The target was a lipid/polyisoprenoid-binding YceI-like domain-containing protein from Bdellovibrionales, and the sequence used may represent a single domain of it.

Target sequence: MKNFNSKLSVAAFAILFSLLSFSHSGQAQSVEVDVKLTPAGDFVAKTTDVKGQAFMKDNAVMAKDVVVSLKNLKTGIELRDKHTKKHLEVEKYPEVVLVKAVGKEGKGKGKIKLRGKEKVVEGTYKVSSDHKTLDASFPIQLSDFDITGINYMGVGVNDKVTVRIQLPLKELVATTKNSK

The site lay mostly on β-strands, where lysines and a few acidic residues mixed with small or hydrophobic ones. The binder was a nanobody (VHH) of 125 residues.

Starting sequence: EVQLLESGGGEVQPGGSLRLSCAASGFTVSRYDMSWYRQAPGKQREWVSTIYYVGFTFYAESVKGRFTISRDNAKNTLYLQMSSLRAEDTAVYYCAKGDPNSFAFPGEEDAFDYWGQGTLVTVKP

Computed backbone of the complex, before any changes:
């Protein structure tokens, strides 16, 4: 009998990923959201309150249960921070969760939970040259999450925003020889 | 109405090849994640391969290098090209359509909302 059930196969990758989610310590990580305003006044909303990491094996990347706290979200203007958190209902929904994500060849898709709604998103990613960080970028439409009607004194927020996330990346080393 | 109709199964000698087809109706194949699963007699259903609608593909380790998943958008059909077949590949093969509001990691069934009735592949001992 050959080595049919390598524990480091694609299926083992998914299983190992689930187990590793409980044991990881935090790493430096961030989320930035590019917000476009009409007619002008674009800004970036930022937080480093991110828990979780991505995993890489066989040129594929995956992430599960990455949690972003919105409590310390910054927009560069304190009053805007308060208004943004109110529109996101942060007191009721303090977290955004990347429930699952999978990517290969620089393209990916994920499911996020934001403001109590789950939606599938798609985007792109790059792996750092040292293979220790993953930078992903994906658009979301605010109306998909019932976030509508945002207007700051005649300046409207475009429905489509771009999320950029940086996560620690752990490269999973597979045994290339099936030892049985 | 969503329907998935597998075909192309049959008997084959070890080392042989088969191409399975899954004709889809009621949806556009290229807009959904699509998968092949199989179930051998007396065993649990196991994942074979997935093509995500954005185009990238994954394979179970047991079939990697021997099987190729593909789709033909003009015919609205999913394929599984199988080569170097072995006795342990004997199974009923099912195609599955992804749920537009979710997706599976490779090997997870929870994101698939419609399944075909299957086509039998028998690889002779």
């Amino acid at each position: 009998m050959k080595n049919f059930n390598s524990k480091l196969s694609v299926a083992a990758f998914a299983i190992l990923f689930s187990l590793l989610s409980f044991s990881h310590s935090g790493q430096a990580q961030s989320v930035e959201v590019d917000v476009k305003l009409t007619p002008a006044g674009d800004f970036v909303a930022k937080t480093t309150d991110v828990k979780g990491q991505a995993f890489m094996k066989d040129n594929a990347v995956m992430a599960k249960d990455v949690v972003v706290s919105l409590k310390n979200l910054k927009t560069g203007i304190e009053l805007r921070d308060k208004h943004t958190k109110k529109h996101l209902e942060v007191e009721k929904y303090p977290e955004v969760v990347l429930v699952k994500a999978v990517g290969k060849e620089g393209k990916g898709k994920g499911k996020i939970k934001l403001r109590g709604k789950e939606k599938v998103v798609e985007g792109t990613y790059k792996v750092s040259s040292d293979h220790k960080t993953l930078d992903a970028s994906f658009p979301i439409q605010l109306s998909d999450f019932d976030i509508t009607g945002i207007n700051y004194m005649g300046v409207g927020v475009n429905d489509k925003v771009t999320v950029r996330i940086q996560l620690p990346l752990k490269e999973l080393v597979a045994t290339t020889k099936n030892s049985k | 109405e969503v329907q998935l109709l597998e075909s192309g199964g049959g008997e084959v000698q070890p080392g042989g090849s088969l191409r399975l087809s899954c004709a889809a109706s009621g949806f556009t194949v290229s807009r959904y994640d699509m998968s092949w699963y199989r179930q051998a007699p007396g065993k649990q259903r196991e994942w074979v391969s997935t093509i995500y609608y954005v185009g990238f593909t994954f394979y179970a380790e047991s079939v990697k290098g021997r099987f190729t998943i593909s789709r033909d958008n003009a015919k609205n059909t999913l394929y599984l090209q199988m080569s170097s077949l072995r006795a342990e590949d004997t199974a009923v093969y099912y195609c599955a359509k992804g749920d537009p509001n979710s997706f599976a990691f490779p090997g997870e069934e929870d994101a698939f909302d419609y399944w075909g009735q299957g086509t039998l592949v028998t690889v002779k001992p």

Both chains are numbered sequentially, without an antibody numbering scheme. All structures and binding effects described here, however plausible, were computed rather than measured. Each trial made one or two replacements in the parent sequence, meaning the best design up to that point.

## Trial 1: F58L and P106V

Binder F58, in CDR2, rested against target A60, V102 and K104, while P106, in CDR3, touched target M62. The pair of replacements was disfavored by the calculation and was dropped. No reliable pose emerged, so the cost could not be assigned to either the lost ring or a loosened loop.

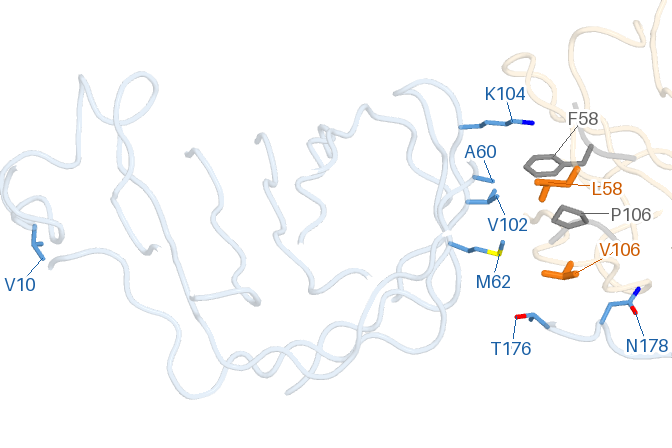
F58L and P106V near target A60, M62, V102 and K104, with old side chains in gray, new ones in orange and target residues in blue. Here and below, any dashes link polar atoms that lie close in one sampled model; the text goes by what most predictions agree on, which may be fewer bonds.

## Trial 2: F56W

In CDR2, F56 lay across target V102, G103, K104 and G108. With tryptophan there, the design ranked worse and the parent sequence stayed. The binder could not be placed with confidence; possibly the larger ring fitted poorly on this glycine-rich surface.

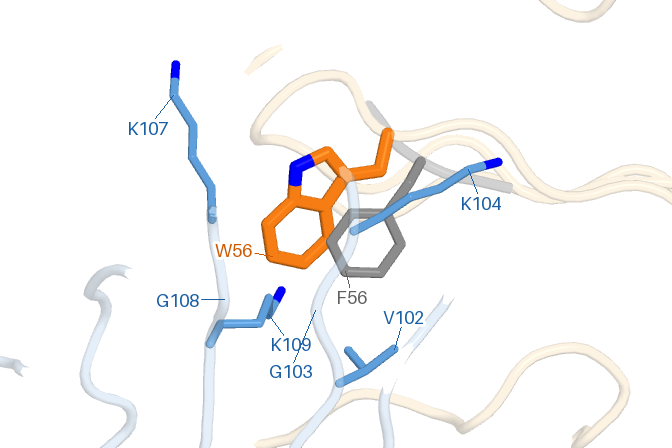
F56W beside target V102, G103, K104 and G108.

## Trial 3: F103V

The CDR3 residue F103 contacted two target stretches, K100 to V102 and K109 to K111. With valine, the modelled interaction got much stronger, and this variant became the parent sequence.

V103 kept target K100, K109, G110 and K111, gave up A101 and V102, and reached V120. A hydrogen bond from binder S102 to target K111 gave way to a backbone hydrogen bond from binder N101, and binder F56 picked up target K107. The compact, branched side chain probably let the loop settle against these strands better than a bulky ring had.

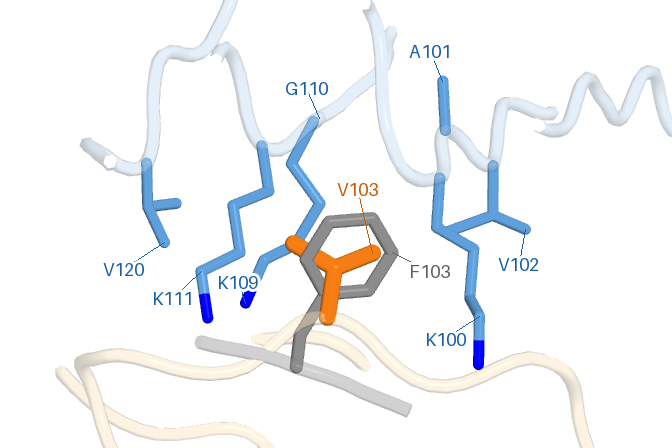
F103V among target K100, K109, G110, K111 and V120.

## Trial 4: Y52W and Y53N

Both tyrosines belonged to CDR2. Y52 touched target V102 and K109, and Y53 lay against target K109 and E122, hydrogen bonding to the latter. The variant ranked far worse and was discarded.

N53 retained only the hydrogen bond. W52 added target G103, but binder F56 lost target V102 and G103 while gaining E105. The indole may have crowded its neighbor, although the two replacements were not separated.

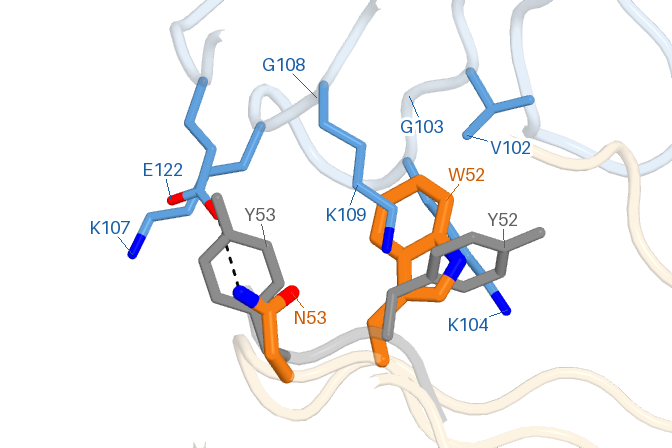
Y52W and Y53N facing target V102, G103, K109 and E122.

## Trial 5: D33Q

D33, in CDR1, formed a salt bridge with target K109. The calculation strongly disfavored glutamine, so aspartate remained. No dependable pose was found. A neutral amide can hydrogen bond but cannot balance a lysine's charge, which suggested that the negative charge mattered.

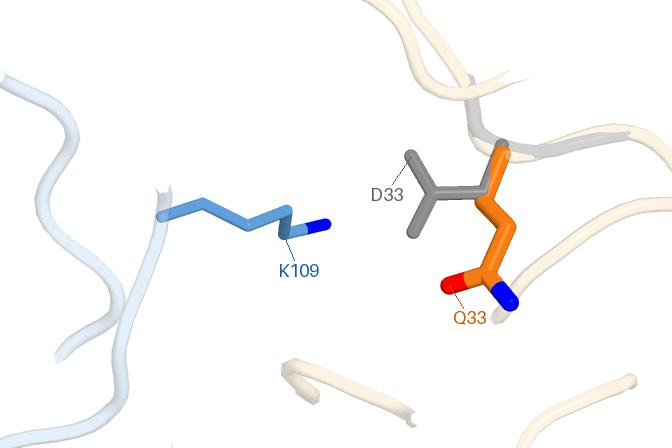
D33Q near target K109, with the variant laid onto the parent's pose.

## Trial 6: F56M and F105R

Binder F56 covered target V102 to K104, K107 and G108, and F105, in CDR3, sat against target F17, M62, K64 and K100. The modelled interaction got much weaker, and neither replacement was kept. The pose was uncertain. Arginine would have brought positive charge close to two lysines, and methionine lacked a flat ring face; either could have contributed.

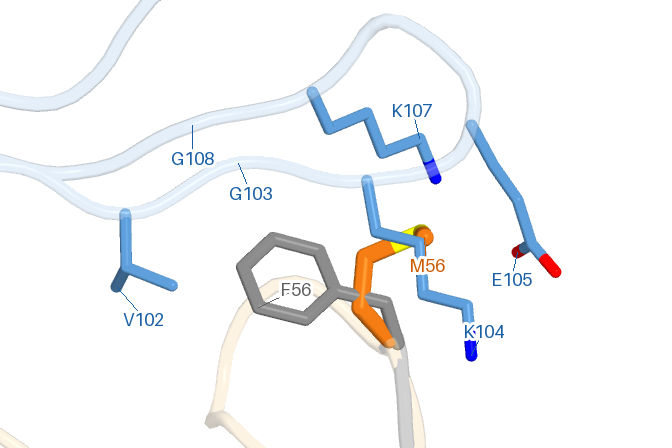
F56M overlaid on the parent's pose, near target V102, G103, K104, K107 and G108.

## Trial 7: Y53K

This replacement removed the CDR2 tyrosine that leaned on target K109 and hydrogen bonded to target E122. The ranking was essentially unchanged, and the parent sequence was retained. K53 lost the K109 contact but lay against E122 and formed a salt bridge with it, so the charge pair apparently made up for the ring.

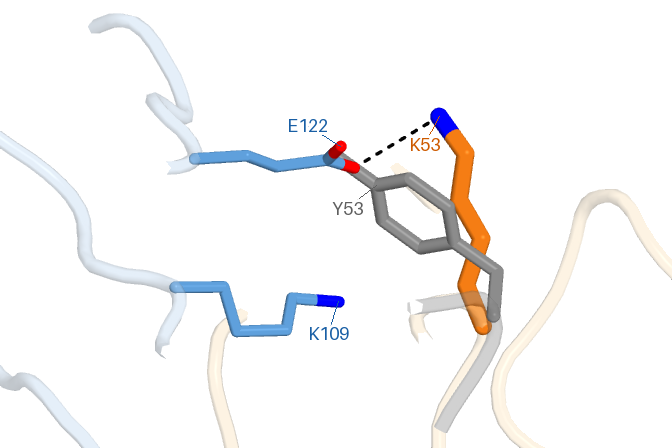
Y53K with target K109 and E122.

## Trial 8: D33R and F105I

Binder D33 paired with target K109, while F105 contacted target F17, M62, K64 and K100. The double replacement was heavily disfavored and was set aside. It gave no trustworthy pose. Arginine presumably repelled K109, and isoleucine may have covered less of the hydrophobic patch, but their shares were unknown.

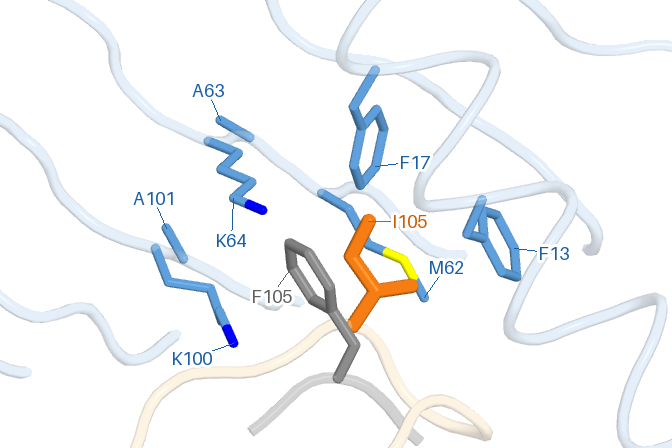
F105I laid onto the parent's pose, near target F17, M62, K64 and K100.

## Trial 9: F58D and A104Q

Binder F58 covered target A60, M62, V102 and K104, whereas A104, in CDR3, only grazed target K100 and V102. This design ranked far below the parent sequence, which stayed.

The pose shifted, leaving the new aspartate with just a faint contact to target K180, while Q104 remained peripheral. Binder Y52 and F56 both lost target V102, and gains such as a salt bridge from binder R31 to target E122 did not compensate. The cost of burying a carboxylate on a largely nonpolar patch was a likely, though unisolated, cause.

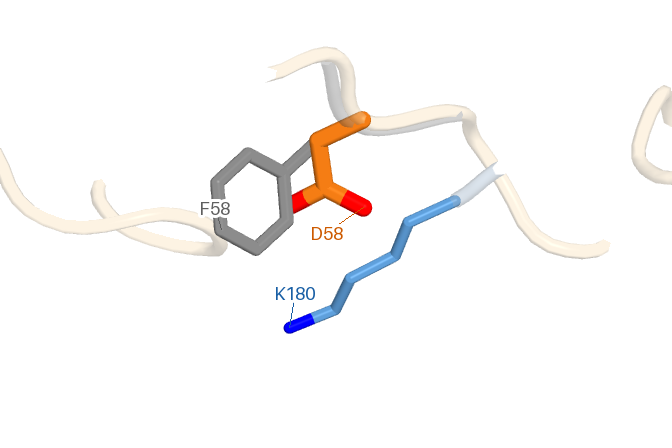
F58D and target K180, with the old binder laid onto the new pose.

## Trial 10: F58L

Here the CDR2 ring over target A60, M62, V102 and K104 was replaced alone. The modelled interaction stayed about as strong, and phenylalanine was kept.

L58 only brushed those residues, and binder V103 lost target K109. A smaller hydrophobic side chain thus seemed tolerable. This cast suspicion on P106V in trial 1, although the parent sequence had differed then.

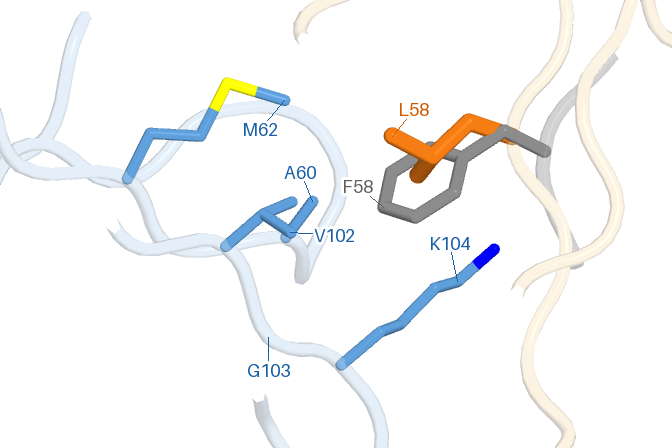
F58L over target A60, M62, V102 and K104.

## Trial 11: V103R

In CDR3, V103 nestled among target K100, K109, G110, K111 and V120. The calculation had no clear preference between arginine and valine, and valine stayed. The binder adopted a different pose, with R103 against target K64, so the tie did not show that arginine fitted the lysine-lined spot.

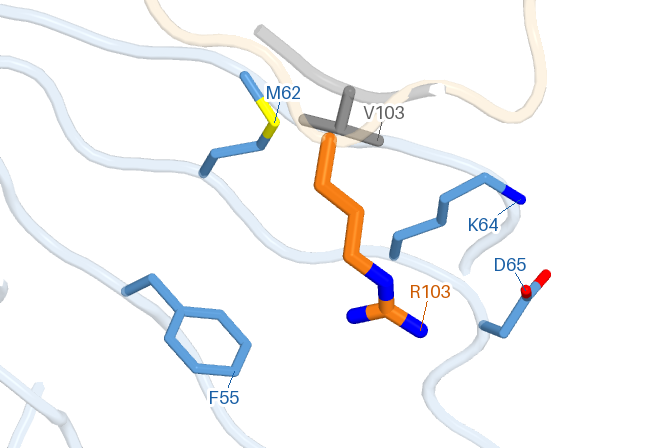
V103R near target F55, M62, K64 and D65, with the old binder laid onto the new pose.

## Trial 12: D33K and Y52G

Binder D33 and Y52 both met target K109, the first through charge and the second through packing that extended to target V102. Replacing them made the modelled interaction far weaker, and the variant was dropped. No pose was well defined. Charge reversal and loss of the ring plausibly removed two supports for the same lysine.

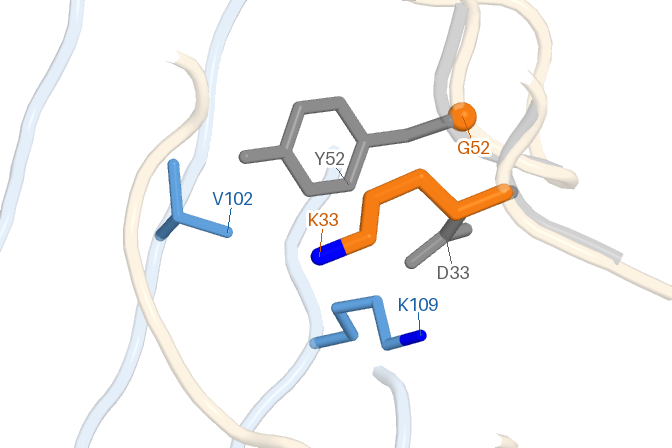
D33K and Y52G placed on the parent's pose, beside target V102 and K109.

## Trial 13: A104E and G107M

These CDR3 residues made only light contacts, A104 with target K100 and V102, and G107 with target V10. The pair ranked much worse and was not carried forward.

E104 merely skimmed target K100, and M107 found no lasting partner. The pose moved: binder F56 and F58 lost target V102, and F105 lost target K64. The small original residues may have permitted a loop shape on which other contacts depended.

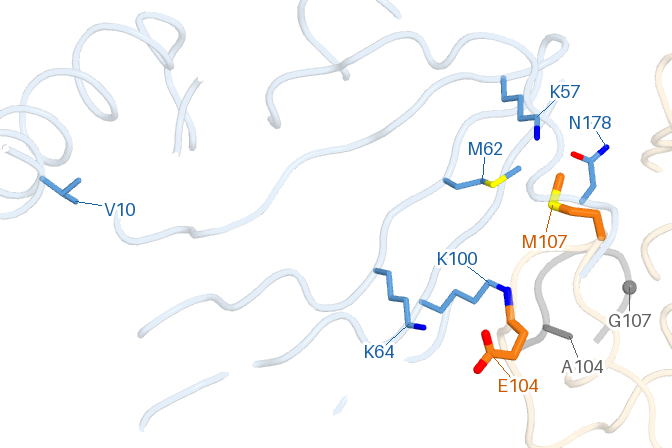
A104E and G107M with target V10, M62, K64 and K100.

## Trial 14: V103Y

Tyrosine replaced the CDR3 valine that touched target K100, K109 to K111 and V120. The design ranked about level with the parent sequence and did not displace it.

The pose was different, with Y103 against target F55, M62, A63 and K64 and making a backbone hydrogen bond to target K100. Like arginine, this large side chain ended up elsewhere, consistent with the original spot suiting a compact residue.

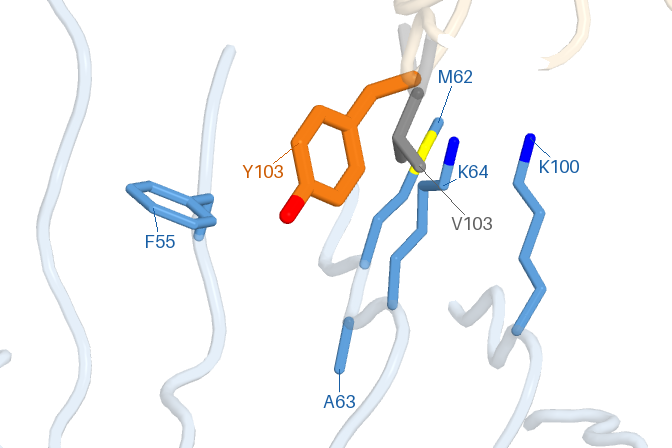
V103Y near target F55, M62, A63, K64 and K100, with the old binder laid onto the new pose.

## Trial 15: D33F and Y53I

Binder D33 supplied the salt bridge to target K109, and Y53 the hydrogen bond to target E122. The calculation strongly disfavored the two hydrophobic replacements, and both were discarded. The binder's placement was unreliable, but neither side chain could have offered those charged groups a comparable polar partner.

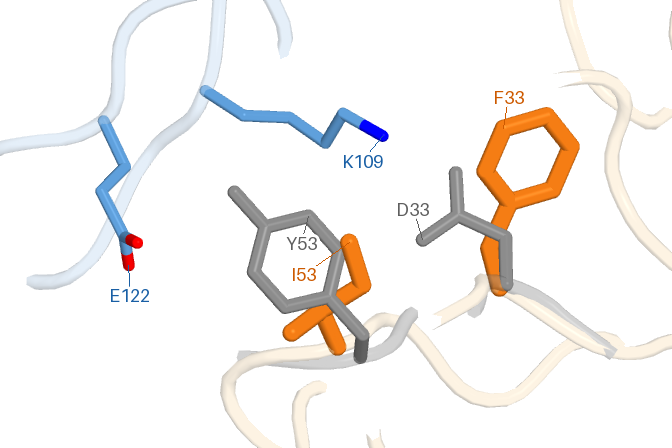
D33F and Y53I set on the parent's pose, near target K109 and E122.

## Trial 16: Y52F

This replacement removed only the hydroxyl from the CDR2 ring lying on target V102 and K109. The modelled interaction got weaker, so tyrosine stayed. F52 kept both contacts, while binder P106 lost target M62. The hydroxyl appeared to matter, but the contacts did not explain why.

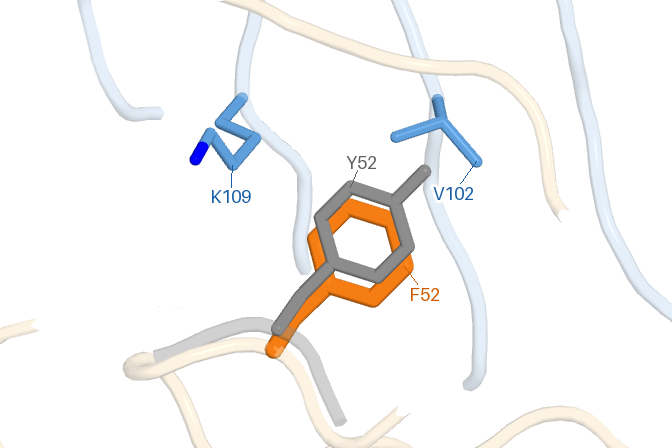
Y52F against target V102 and K109.

## Trial 17: Y52P

Proline took the place of the same tyrosine, which touched target V102 and K109. The variant ranked far worse and was dropped. P52 made no consistent target contact, and binder P106 lost target M62, although V103 gained target A101. Besides removing the aromatic ring, proline may have distorted the CDR2 backbone.

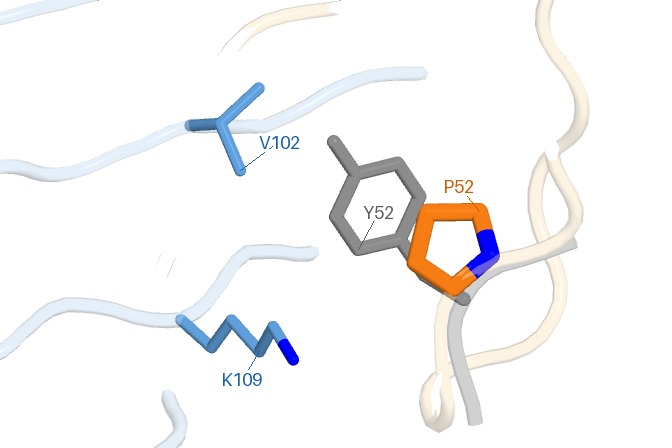
Y52P near target V102 and K109.

## Trial 18: Y53R and V54L

In CDR2, Y53 contacted target K109 and hydrogen bonded to target E122, which binder V54 also touched. The pair was favored by the calculation and became the parent sequence.

R53 formed a salt bridge with E122. L54 kept E122, extended to target K107 and G108, and made a backbone hydrogen bond to K107. Since a similar salt bridge had brought no gain in trial 7, the leucine may have contributed, but neither replacement was tested alone.

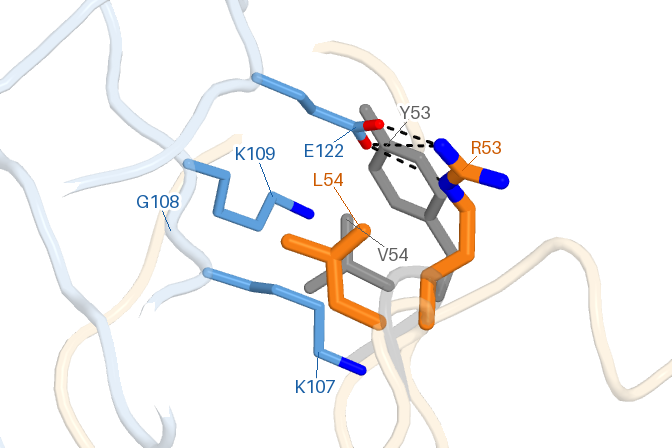
Y53R and V54L with target K107, G108, K109 and E122.

## The resulting design

The best design carried Y53R, V54L and F103V. It ranked far better than the start, and its interface was predicted with confidence.

Final sequence: EVQLLESGGGEVQPGGSLRLSCAASGFTVSRYDMSWYRQAPGKQREWVSTIYRLGFTFYAESVKGRFTISRDNAKNTLYLQMSSLRAEDTAVYYCAKGDPNSVAFPGEEDAFDYWGQGTLVTVKP

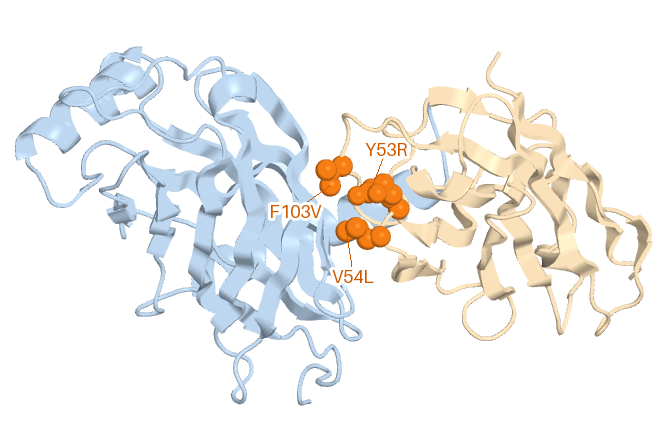
The final complex, with the target in pale blue, the binder in pale orange and the side chains that differ from the start as orange spheres.

The predictions favored a binder that paired with the target's charges while covering the nonpolar surface around target M62 and V102. That meant aspartate at binder position 33 for target K109, and a hydrogen-bonding or positive side chain at 53 for target E122, best as arginine alongside leucine at 54. Binder E108 and framework K64 also formed salt bridges, with target K100 and D58 respectively, but were never varied.

For packing, the calculation preferred tyrosine at binder position 52, phenylalanine over tryptophan at 56, and phenylalanine or leucine at 58. Compact valine at 103 gave the clearest gain, with arginine and tyrosine matching it only in other poses. Binder F105 covered target F17 and M62, though it was replaced only in combination.

The predictions argued against removing the charge of binder D33 or altering Y52. On the weaker evidence of paired replacements, they also discouraged an acid at binder position 58, replacing F105 or P106, and enlarging A104 and G107.